Our target was a NifU-like protein from an unclassified Verrucomicrobiota bacterium, possibly one domain of a longer chain: MELDELYQDLILDHFKHPRHRQELSDGEVLVDEENPTCGDHIRLTARVENGRIQDVRYDGKGCAISTASASMMAERLIGMPVAEARKLIGEFIGLIRGEKESAPADFGDLAALEGVKQYPMRVKCATMAWHAAEKALGKLGV
The binder was a nanobody of 113 residues, numbered straight along the chain, and it began as: QVQLQESGGGLVQAGGSLRLSCAASGNVYAFYLVGWYRQAPGKEREFVAAIANPGLSKYADSVKGRFTISRDNAKNTVYLQMNSLKPEDTAVYYCASPDNPYWGQGTQVTVSS

In silico complex, binder last:
């Protein structure tokens, strides 16, 4: 399949070069999330200003899927209006859990993770960072 | 809303070159992953090349080594540089997001011998 190799390379690129994986912001909202199935772990800080996500940073440990998913999440959410971010988080989690048949047209690179829905053991790996982002937005009261 | 618009087609002699453009407008998350497709008369639409946001790309075997896909994020544009064109490259070329494409009018490429 022509795109399967591209999707695999994209996941590998995000795993090897995670975007926004860095020292957490002091004094910002902190979320600590763990995948109980395999012990993967993420810590995440976020900042919202004027209804937009201005910064997302994370650290932790995980497999290639959880690392790539966190990288894609941070890259996509920074700069996004909070209302759009909440919608995207729900759409992504629903897709990975198999609750939706296909990715929306504007998923772009996130489509690379759609295949994870075929592997139930990997679903929590792919969704952990997105749940962490959702919790962070909840703590910010937005 | 994402709109992708093709341009740059034309008539060229075999062995020649053309550069196609795929310009994005509006909220452009679909621009993060763009595919080029082509359809010759009486044939099914076929994959040509795709590029992802960090610059990773994939090509159909029939165009490898002759076509180069690239992106200019400052202009929200993806390019398909087509070199060493052959008559069998004659088709209408479309750009779209691969997973949920909206097909526009495309841009005609005609390669004469």
């Amino acid at each position: 399949m022509e795109l399967d190799e591209l999707y695999q390379d994209l996941i590998l690129d995000h795993f090897k070069h995670p975007r926004h994986r860095q020292e957490l912001s002091d004094g910002e909202v902190l979320v600590d999330e763990e995948n109980p199935t395999c012990g993967d772990h993420i810590r995440l800080t976020a900042r919202v200003e004027n209804g937009r996500i201005q910064d997302v940073r994370y650290d932790g440990k995980g497999c290639a899927i959880s690392t790539a998913s966190a990288s894609m999440m941070a890259e996509r959410l920074i700069g996004m209006p909070v209302a759009e971010a909440r919608k995207l988080i729900g759409e992504f989690i629903g897709l990975i859990r198999g609750e939706k048949e296909s990715a929306p047209a504007d998923f772009g690179d996130l489509a690379a993770l759609e295949g994870v829905k075929q592997y139930p053991m990997r679903v929590k790996c792919a969704t952990m960072a997105w749940h962490a982002a959702e919790k962070a937005l909840g703590k910010l009261g937005v | 809303q994402v709109q992708l618009q093709e341009s740059g087609g034309g008539l060229v002699q075999a062995g020649g070159s053309l550069r196609l453009s795929c310009a994005a407008s509006g909220n452009v998350y679909a621009f993060y992953l763009v595919g080029w497709y082509r359809q010759a008369p009486g044939k099914e639409r076929e994959f040509v090349a795709a590029i992802a946001n960090p610059g990773l790309s994939k090509y159909a075997d029939s165009v490898k080594g002759r076509f180069t896909i690239s992106r200019d994020n400052a202009k929200n544009t993806v390019y398909l540089q087509m070199n060493s064109l052959k008559p069998e490259d004659t088709a209408v070329y479309y750009c779209a997001s691969p997973d949920n494409p909206y097909w526009g009018q495309g841009t005609q490429v005609t390669v004469s011998s």

Proteins of the NifU family are best known as scaffolds for building iron-sulfur clusters. The site had two parts. One was the target's first helix, with L3, Y7 and L10 offering grease and E2, E5 and D9 offering negative charge. The other was a stretch around A105, D106, G108 and D109, with E114 further along.

In the starting design, CDR1 placed Y29 on R76, M80 and D106, Y32 on G108, and L33 between Y7 and G108. From CDR2, A52, P54 and L56 covered L10, while K58 paired with E5. From CDR3, P98 touched L3, N100 touched A105, and D99 hydrogen-bonded to Y7 but sat near E114, another negative charge. Framework residue F47 rested on E2 and L3.

Everything here, shapes and outcomes alike, was computed by a model that predicts structures, and no experiment has tested any of it. The starting design was our first reference.

## Candidate 1: positions 97 and 100

When S to E at position 97 and N to S at position 100 were applied together, contact with the target was predicted to weaken, by a large margin. Both residues sit in CDR3. In the reference, S97 only grazed the target's A105, and N100 packed against it. With the mutations, the model could not settle on a reliable placement, so there were no new contacts to read. One possible factor is that serine, being smaller than asparagine, offered A105 less surface. The reference stayed.

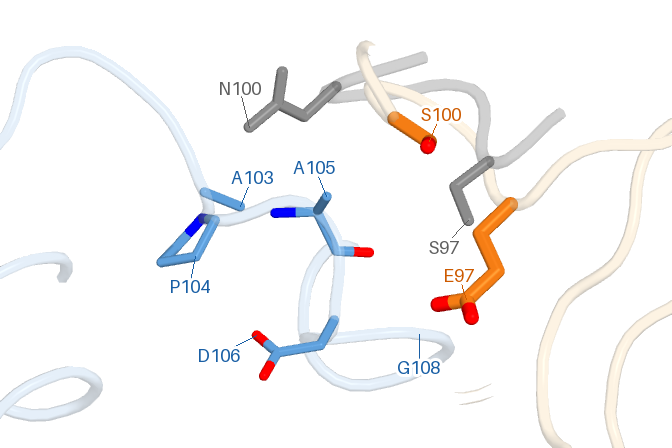
N to S at position 100 and S to E at position 97, near the target's A105, D106 and G108, with the old side chains gray, the new ones orange and the target blue. The close-ups each come from a single predicted structure, whose polar contacts are dashed; a bond that most other predictions lack is treated as absent in the text.

## Candidate 2: positions 30 and 33

A to T at position 30 with L to E at position 33 was predicted to weaken binding to the target greatly. Both are CDR1 positions. A30 had made only light contact with A105 and D106, whereas L33 was packed on Y7 and G108. No trustworthy pose came back. My inference is that a charged glutamate was a poor replacement for a greasy leucine against Y7, though the threonine came along too. The reference was kept.

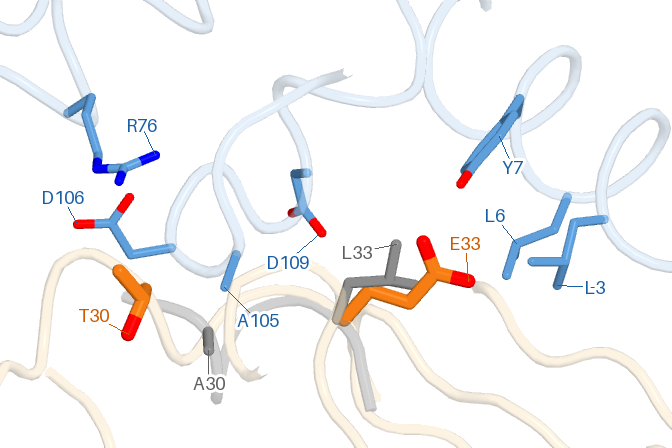
L to E at position 33 and A to T at position 30, laid onto the earlier pose beside the target's Y7, A105 and D106.

## Candidate 3: positions 32 and 53

Here's my read on Y to S at position 32 with N to R at position 53: probably a loss in affinity, a plain one. In CDR1, Y32 had packed on G108; S32 instead hydrogen-bonded to the backbone of D109. In CDR2, N53 had made a hydrogen bond to D109 through its own backbone, and R53 merely brushed that residue. Y29 also let go of M80, although A30 picked up D106. The likely cost was the tyrosine's broad aromatic surface, which a small serine can't replace. The reference didn't change.

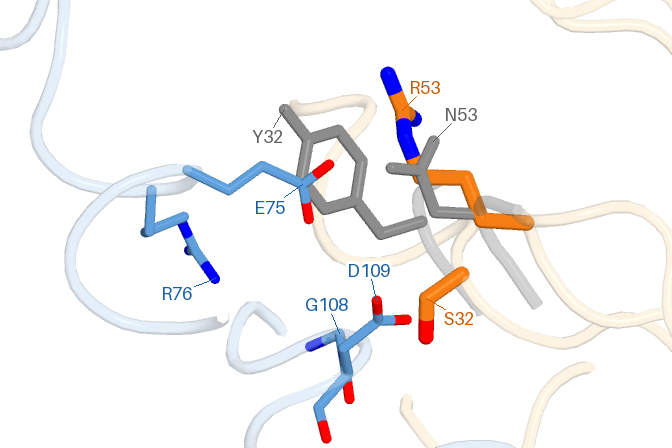
Y to S at position 32 and N to R at position 53, with the target's G108 and D109.

## Candidate 4: positions 33 and 100

When L to A at position 33 and N to I at position 100 were applied, contact with the target was expected to weaken severely. Position 33 kept a greasy side chain, but a much shorter one. At position 100, the polar asparagine that had packed on A105 became a bulky, greasy isoleucine. Again the model gave no dependable pose. Alanine probably left much of the space against Y7 unfilled, but the pair can't be separated. We stayed with the reference.

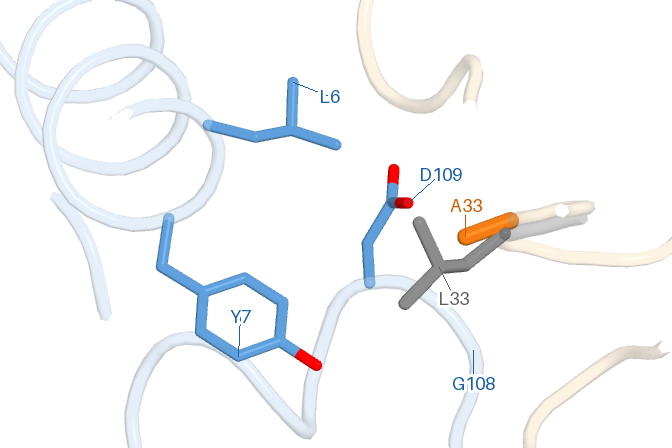
L to A at position 33, laid onto the earlier pose near the target's Y7 and G108.

## Candidate 5: positions 33 and 102

L to G at position 33 with Y to M at position 102 was modelled to weaken binding to the target, again by a lot. Glycine removed the CDR1 side chain that had met Y7 and G108. Y102, in CDR3, had no steady contact with the target to lose. The pose was unreliable once more. The missing leucine side chain is the simplest suspect, though not a proven one. The reference held.

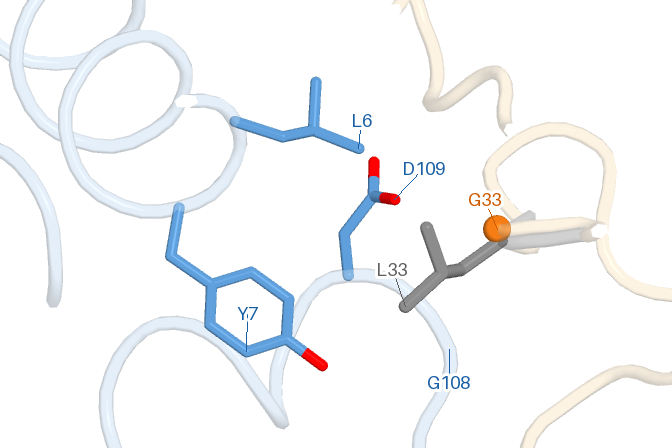
L to G at position 33, laid onto the earlier pose near the target's Y7 and G108.

## Candidate 6: positions 33 and 99

Here's my read on L to I at position 33 with D to R at position 99: probably a gain in affinity. I33 still packed on Y7, though it gave up G108. The larger change was in CDR3. D99 had hydrogen-bonded to Y7 with its negative charge close to E114; R99 formed a salt bridge with E114 and packed on A103. Replacing repulsion with attraction is a sensible explanation, but the mutations were only tried together. Some contacts went, including F47 on L3 and the backbone hydrogen bond from N53 to D109, while Y32 reached D109 and A52 reached L6. This candidate became the new reference.

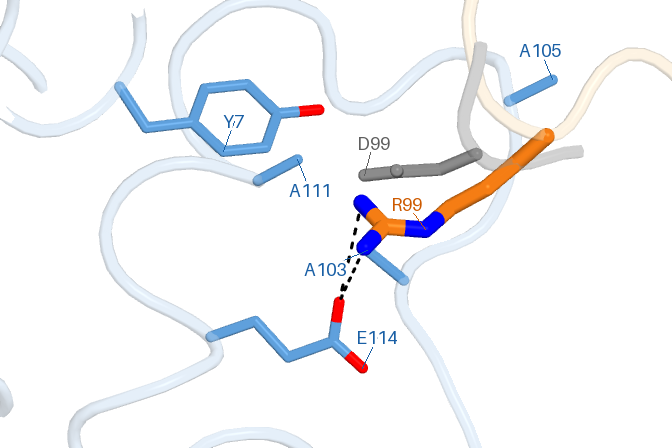
D to R at position 99, facing the target's E114, with Y7 and A103 nearby.

## Candidate 7: positions 33 and 99

When I to W at position 33 and R to F at position 99 were applied, contact with the target was predicted to weaken sharply. I33 had packed on Y7, and R99 had paired with E114. The new version had two large aromatic side chains and no reliable pose. Tryptophan may simply have been too big for the space isoleucine filled, but the phenylalanine could equally have mattered. The reference from candidate 6 remained.

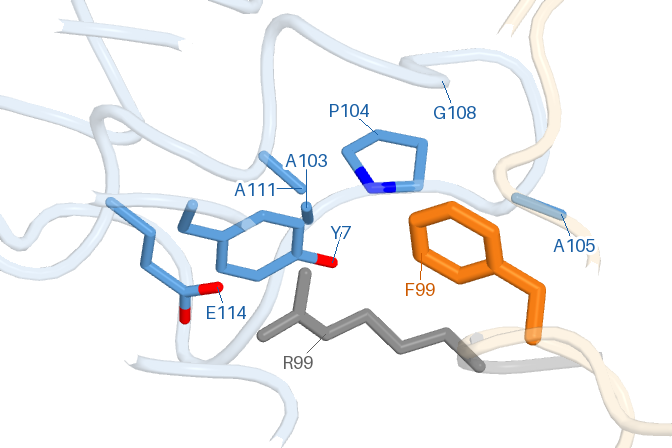
R to F at position 99, near the target's E114, A103 and A105.

## Candidate 8: positions 56 and 99

L to I at position 56 with R to F at position 99 was predicted to weaken binding to the target by a wide margin. This time there was a pose to inspect. In CDR2, I56 kept D9 and L10 and added D13. F99 packed on A105, G108 and A111, but being uncharged it could not keep the salt bridge to E114. That lost charge pairing may have contributed; the contacts alone, several of them new, don't explain so large a drop. The reference carried on.

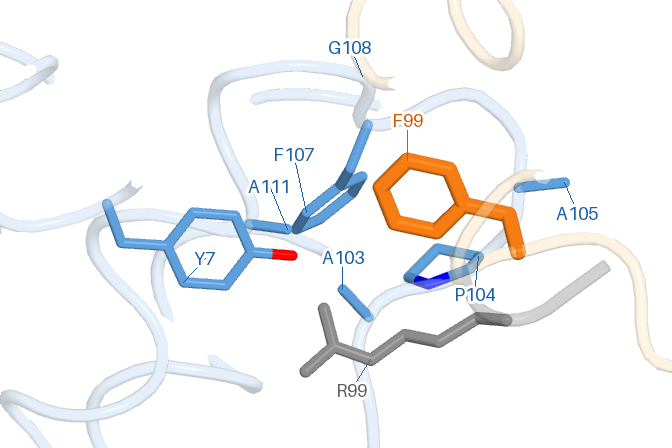
R to F at position 99, resting among the target's A105, G108 and A111.

## Candidate 9: positions 29 and 32

Here's my read on Y to S at position 29 with Y to N at position 32: probably a loss in affinity, and a large one. Y29 had packed on R76 and D106, and Y32 on G108 and D109. S29 found no steady partner, and N32 only skimmed G108. The whole binder shifted, and R99 lost its contact with A103. Two CDR1 tyrosines had gone at once, so the likely cause is lost aromatic surface, shared between them in unknown proportion. The reference was unchanged.

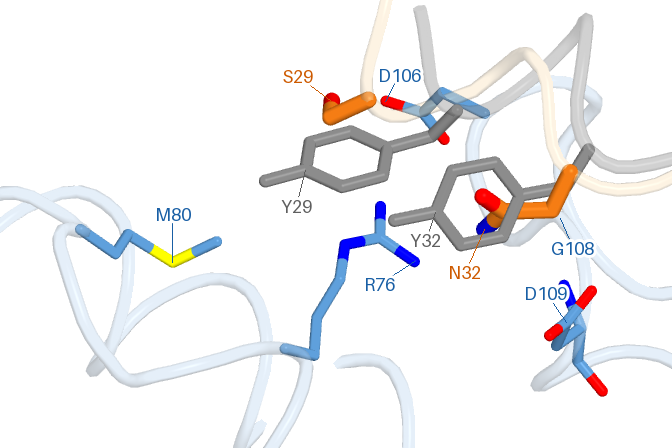
Y to N at position 32 and Y to S at position 29, with the target's R76, D106, G108 and D109.

## Candidate 10: positions 54 and 58

When P to I at position 54 and K to R at position 58 were applied, contact with the target was expected to strengthen. Both lie in CDR2. P54 had only light contact with L10, D13 and R19; I54 packed properly on L10. K58 had rested on E5, while R58 packed on E5 and L6 and formed salt bridges with both E5 and D9. More grease on L10 and a positive charge shared between two acids both suit this helix, and either could have helped. R99's contact with A103 was lost along the way. This became the new reference.

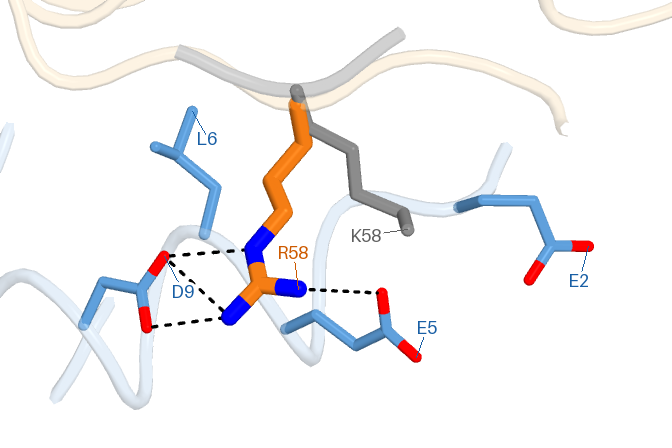
K to R at position 58, between the target's E5 and D9.

## Candidate 11: positions 32 and 98

Y to S at position 32 with P to A at position 98 was predicted to weaken binding to the target, plainly but not drastically. S32 kept G108 and hydrogen-bonded to D109, both side chain and backbone. In CDR3, P98 had packed on L3, and A98 barely reached it. L56 also lost L10. Smaller side chains at both positions probably meant less buried surface, which the new hydrogen bonds didn't make up for. The reference stood.

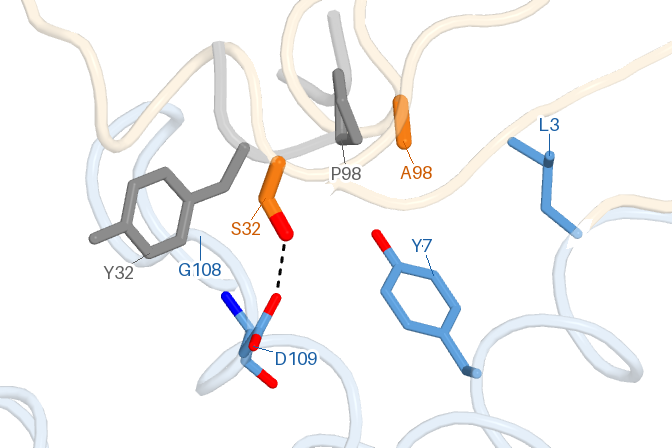
Y to S at position 32 and P to A at position 98, with the target's L3, G108 and D109.

## Candidate 12: positions 52 and 58

Here's my read on A to I at position 52 with R to Q at position 58: probably a loss in affinity, and a big one. I52 packed on the same L6 and L10 as A52 had. Q58 still touched E5 and hydrogen-bonded to the backbone of L6, but both salt bridges were gone. Glutamine has no charge to offer E5 and D9, which likely hurt, although the bulkier I52 can't be cleared. We kept the reference.

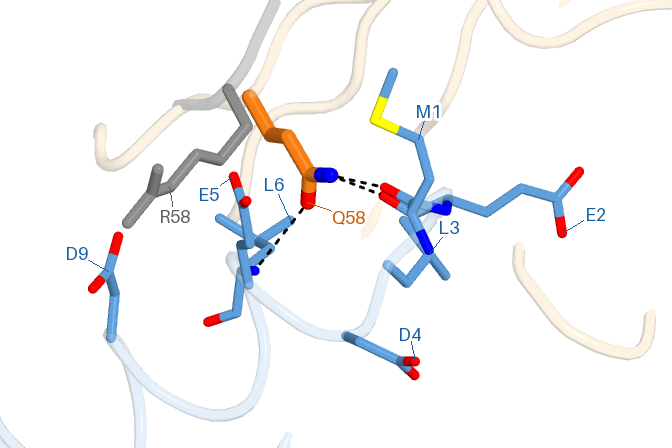
R to Q at position 58, near the target's E5, L6 and D9.

## Candidate 13: positions 32 and 33

When Y to H at position 32 and I to R at position 33 were applied, contact with the target was modelled to weaken heavily. Y32 had covered G108 and D109, and I33 had packed on L6 and Y7. The model found no confident arrangement for the replacements. A charged arginine was probably unwelcome where isoleucine had met greasy neighbours, but histidine changed the adjacent position too. The reference stayed put.

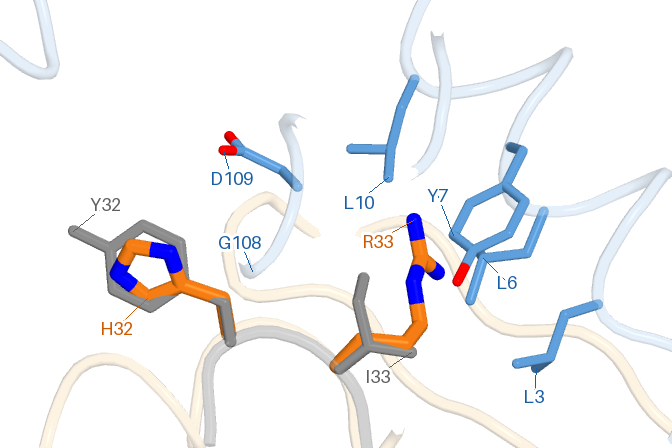
I to R at position 33 and Y to H at position 32, laid onto the earlier pose near the target's L6, Y7 and G108.

## Candidate 14: positions 53 and 99

N to R at position 53 with R to L at position 99 was predicted to leave binding to the target about the same. N53 had barely met D109; R53 formed a salt bridge with E75. L99 gave up the salt bridge to E114 but packed on A103, A105, F107 and G108. One charge pair disappeared and another appeared, which may be why the result balanced. With no gain, the reference was retained.

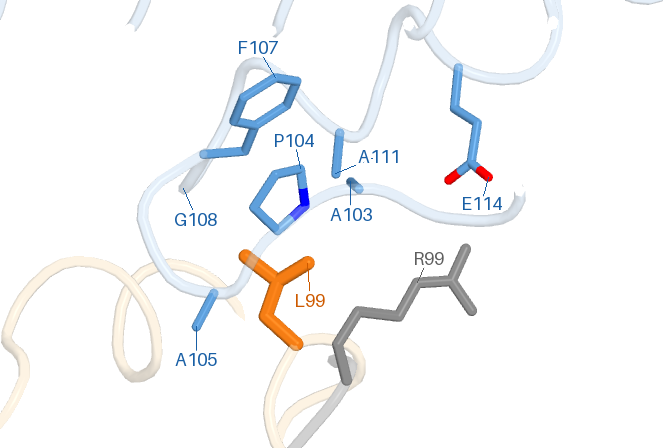
R to L at position 99, among the target's A103, A105, F107 and G108.

## Candidate 15: positions 56 and 98

Here's my read on L to M at position 56 with P to I at position 98: probably a loss in affinity, a large one. M56 kept D9 and L10 and added D13, and I98 still packed on L3. Elsewhere, I33 lost L6, and R99 swapped A105 for Y7. Those are modest changes, and they don't account for the size of the fall. The reference was left alone.

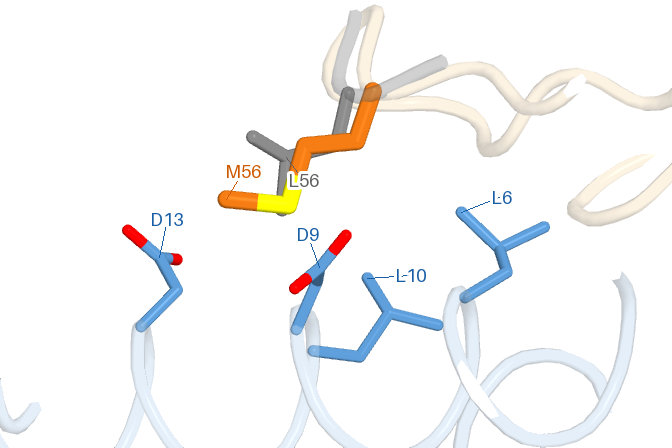
L to M at position 56, over the target's D9, L10 and D13.

## Candidate 16: positions 53 and 101

When N to R at position 53 and P to Y at position 101 were applied, contact with the target was predicted to strengthen. R53 had no steady contact, and its link to E75 did not appear here. In CDR3, P101 had touched nothing steadily, while Y101 hydrogen-bonded to S102 and to the backbone of A103, and packed on P104 and A105. A tyrosine can offer both an aromatic face and a polar group, which fits this loop. The new contacts point to Y101, but R53 was never tested apart from it. Y32 lost D109 and I33 lost L6, yet this candidate became the reference.

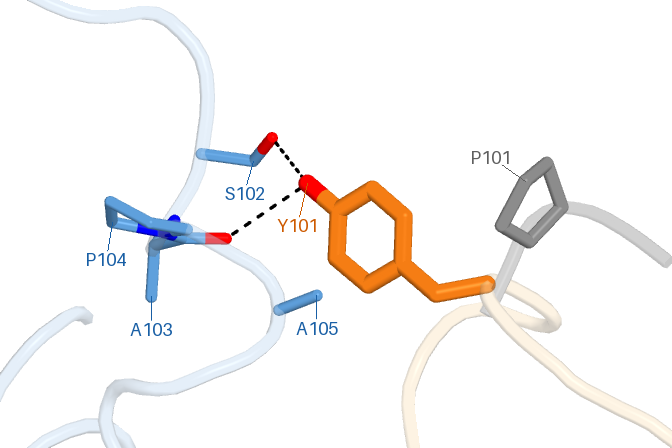
P to Y at position 101, against the target's S102, A103, P104 and A105.

## Where the design ended up

That last candidate was the best overall, predicted to be far better than the start, with a confident interface: QVQLQESGGGLVQAGGSLRLSCAASGNVYAFYIVGWYRQAPGKEREFVAAIARIGLSRYADSVKGRFTISRDNAKNTVYLQMNSLKPEDTAVYYCASPRNYYWGQGTQVTVSS

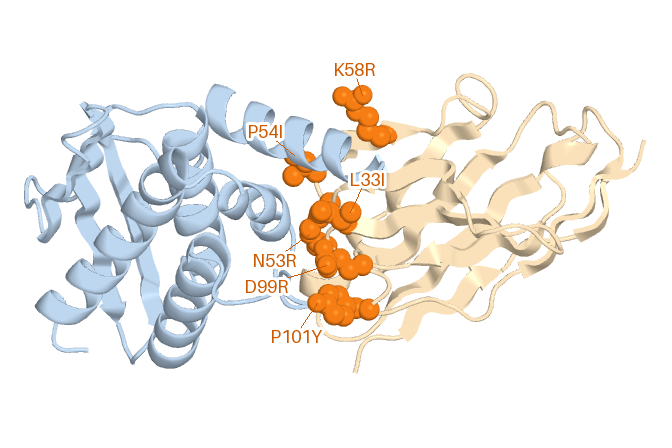
The whole final complex, with the target pale blue, the binder pale orange and the side chains that differ from the start as orange spheres.

## What this target wants from a binder

The predictions favored a greasy, mid-sized side chain at position 33, against Y7. Leucine and isoleucine served; alanine, glycine, tryptophan, glutamate and arginine all came with large losses, though always alongside a second mutation. Tyrosines at 29 and 32 looked worth keeping, since every candidate that replaced Y32 fell, even when serine gained hydrogen bonds.

Against the acidic first helix, arginine at 58 was favored for pairing with E5 and D9. Leucine at 56 and proline at 98 were best left alone, and isoleucine at 54 suited L10.

Near E114, avoid a negative charge at 99. Arginine did well there, and leucine held level alongside R53, but phenylalanine fell twice. Tyrosine at 101 appeared to suit the S102 to A105 loop. R53 remains an open question: it turned up in a loss, a tie and a gain. Because mutations always came in pairs, these are leanings to test rather than rules.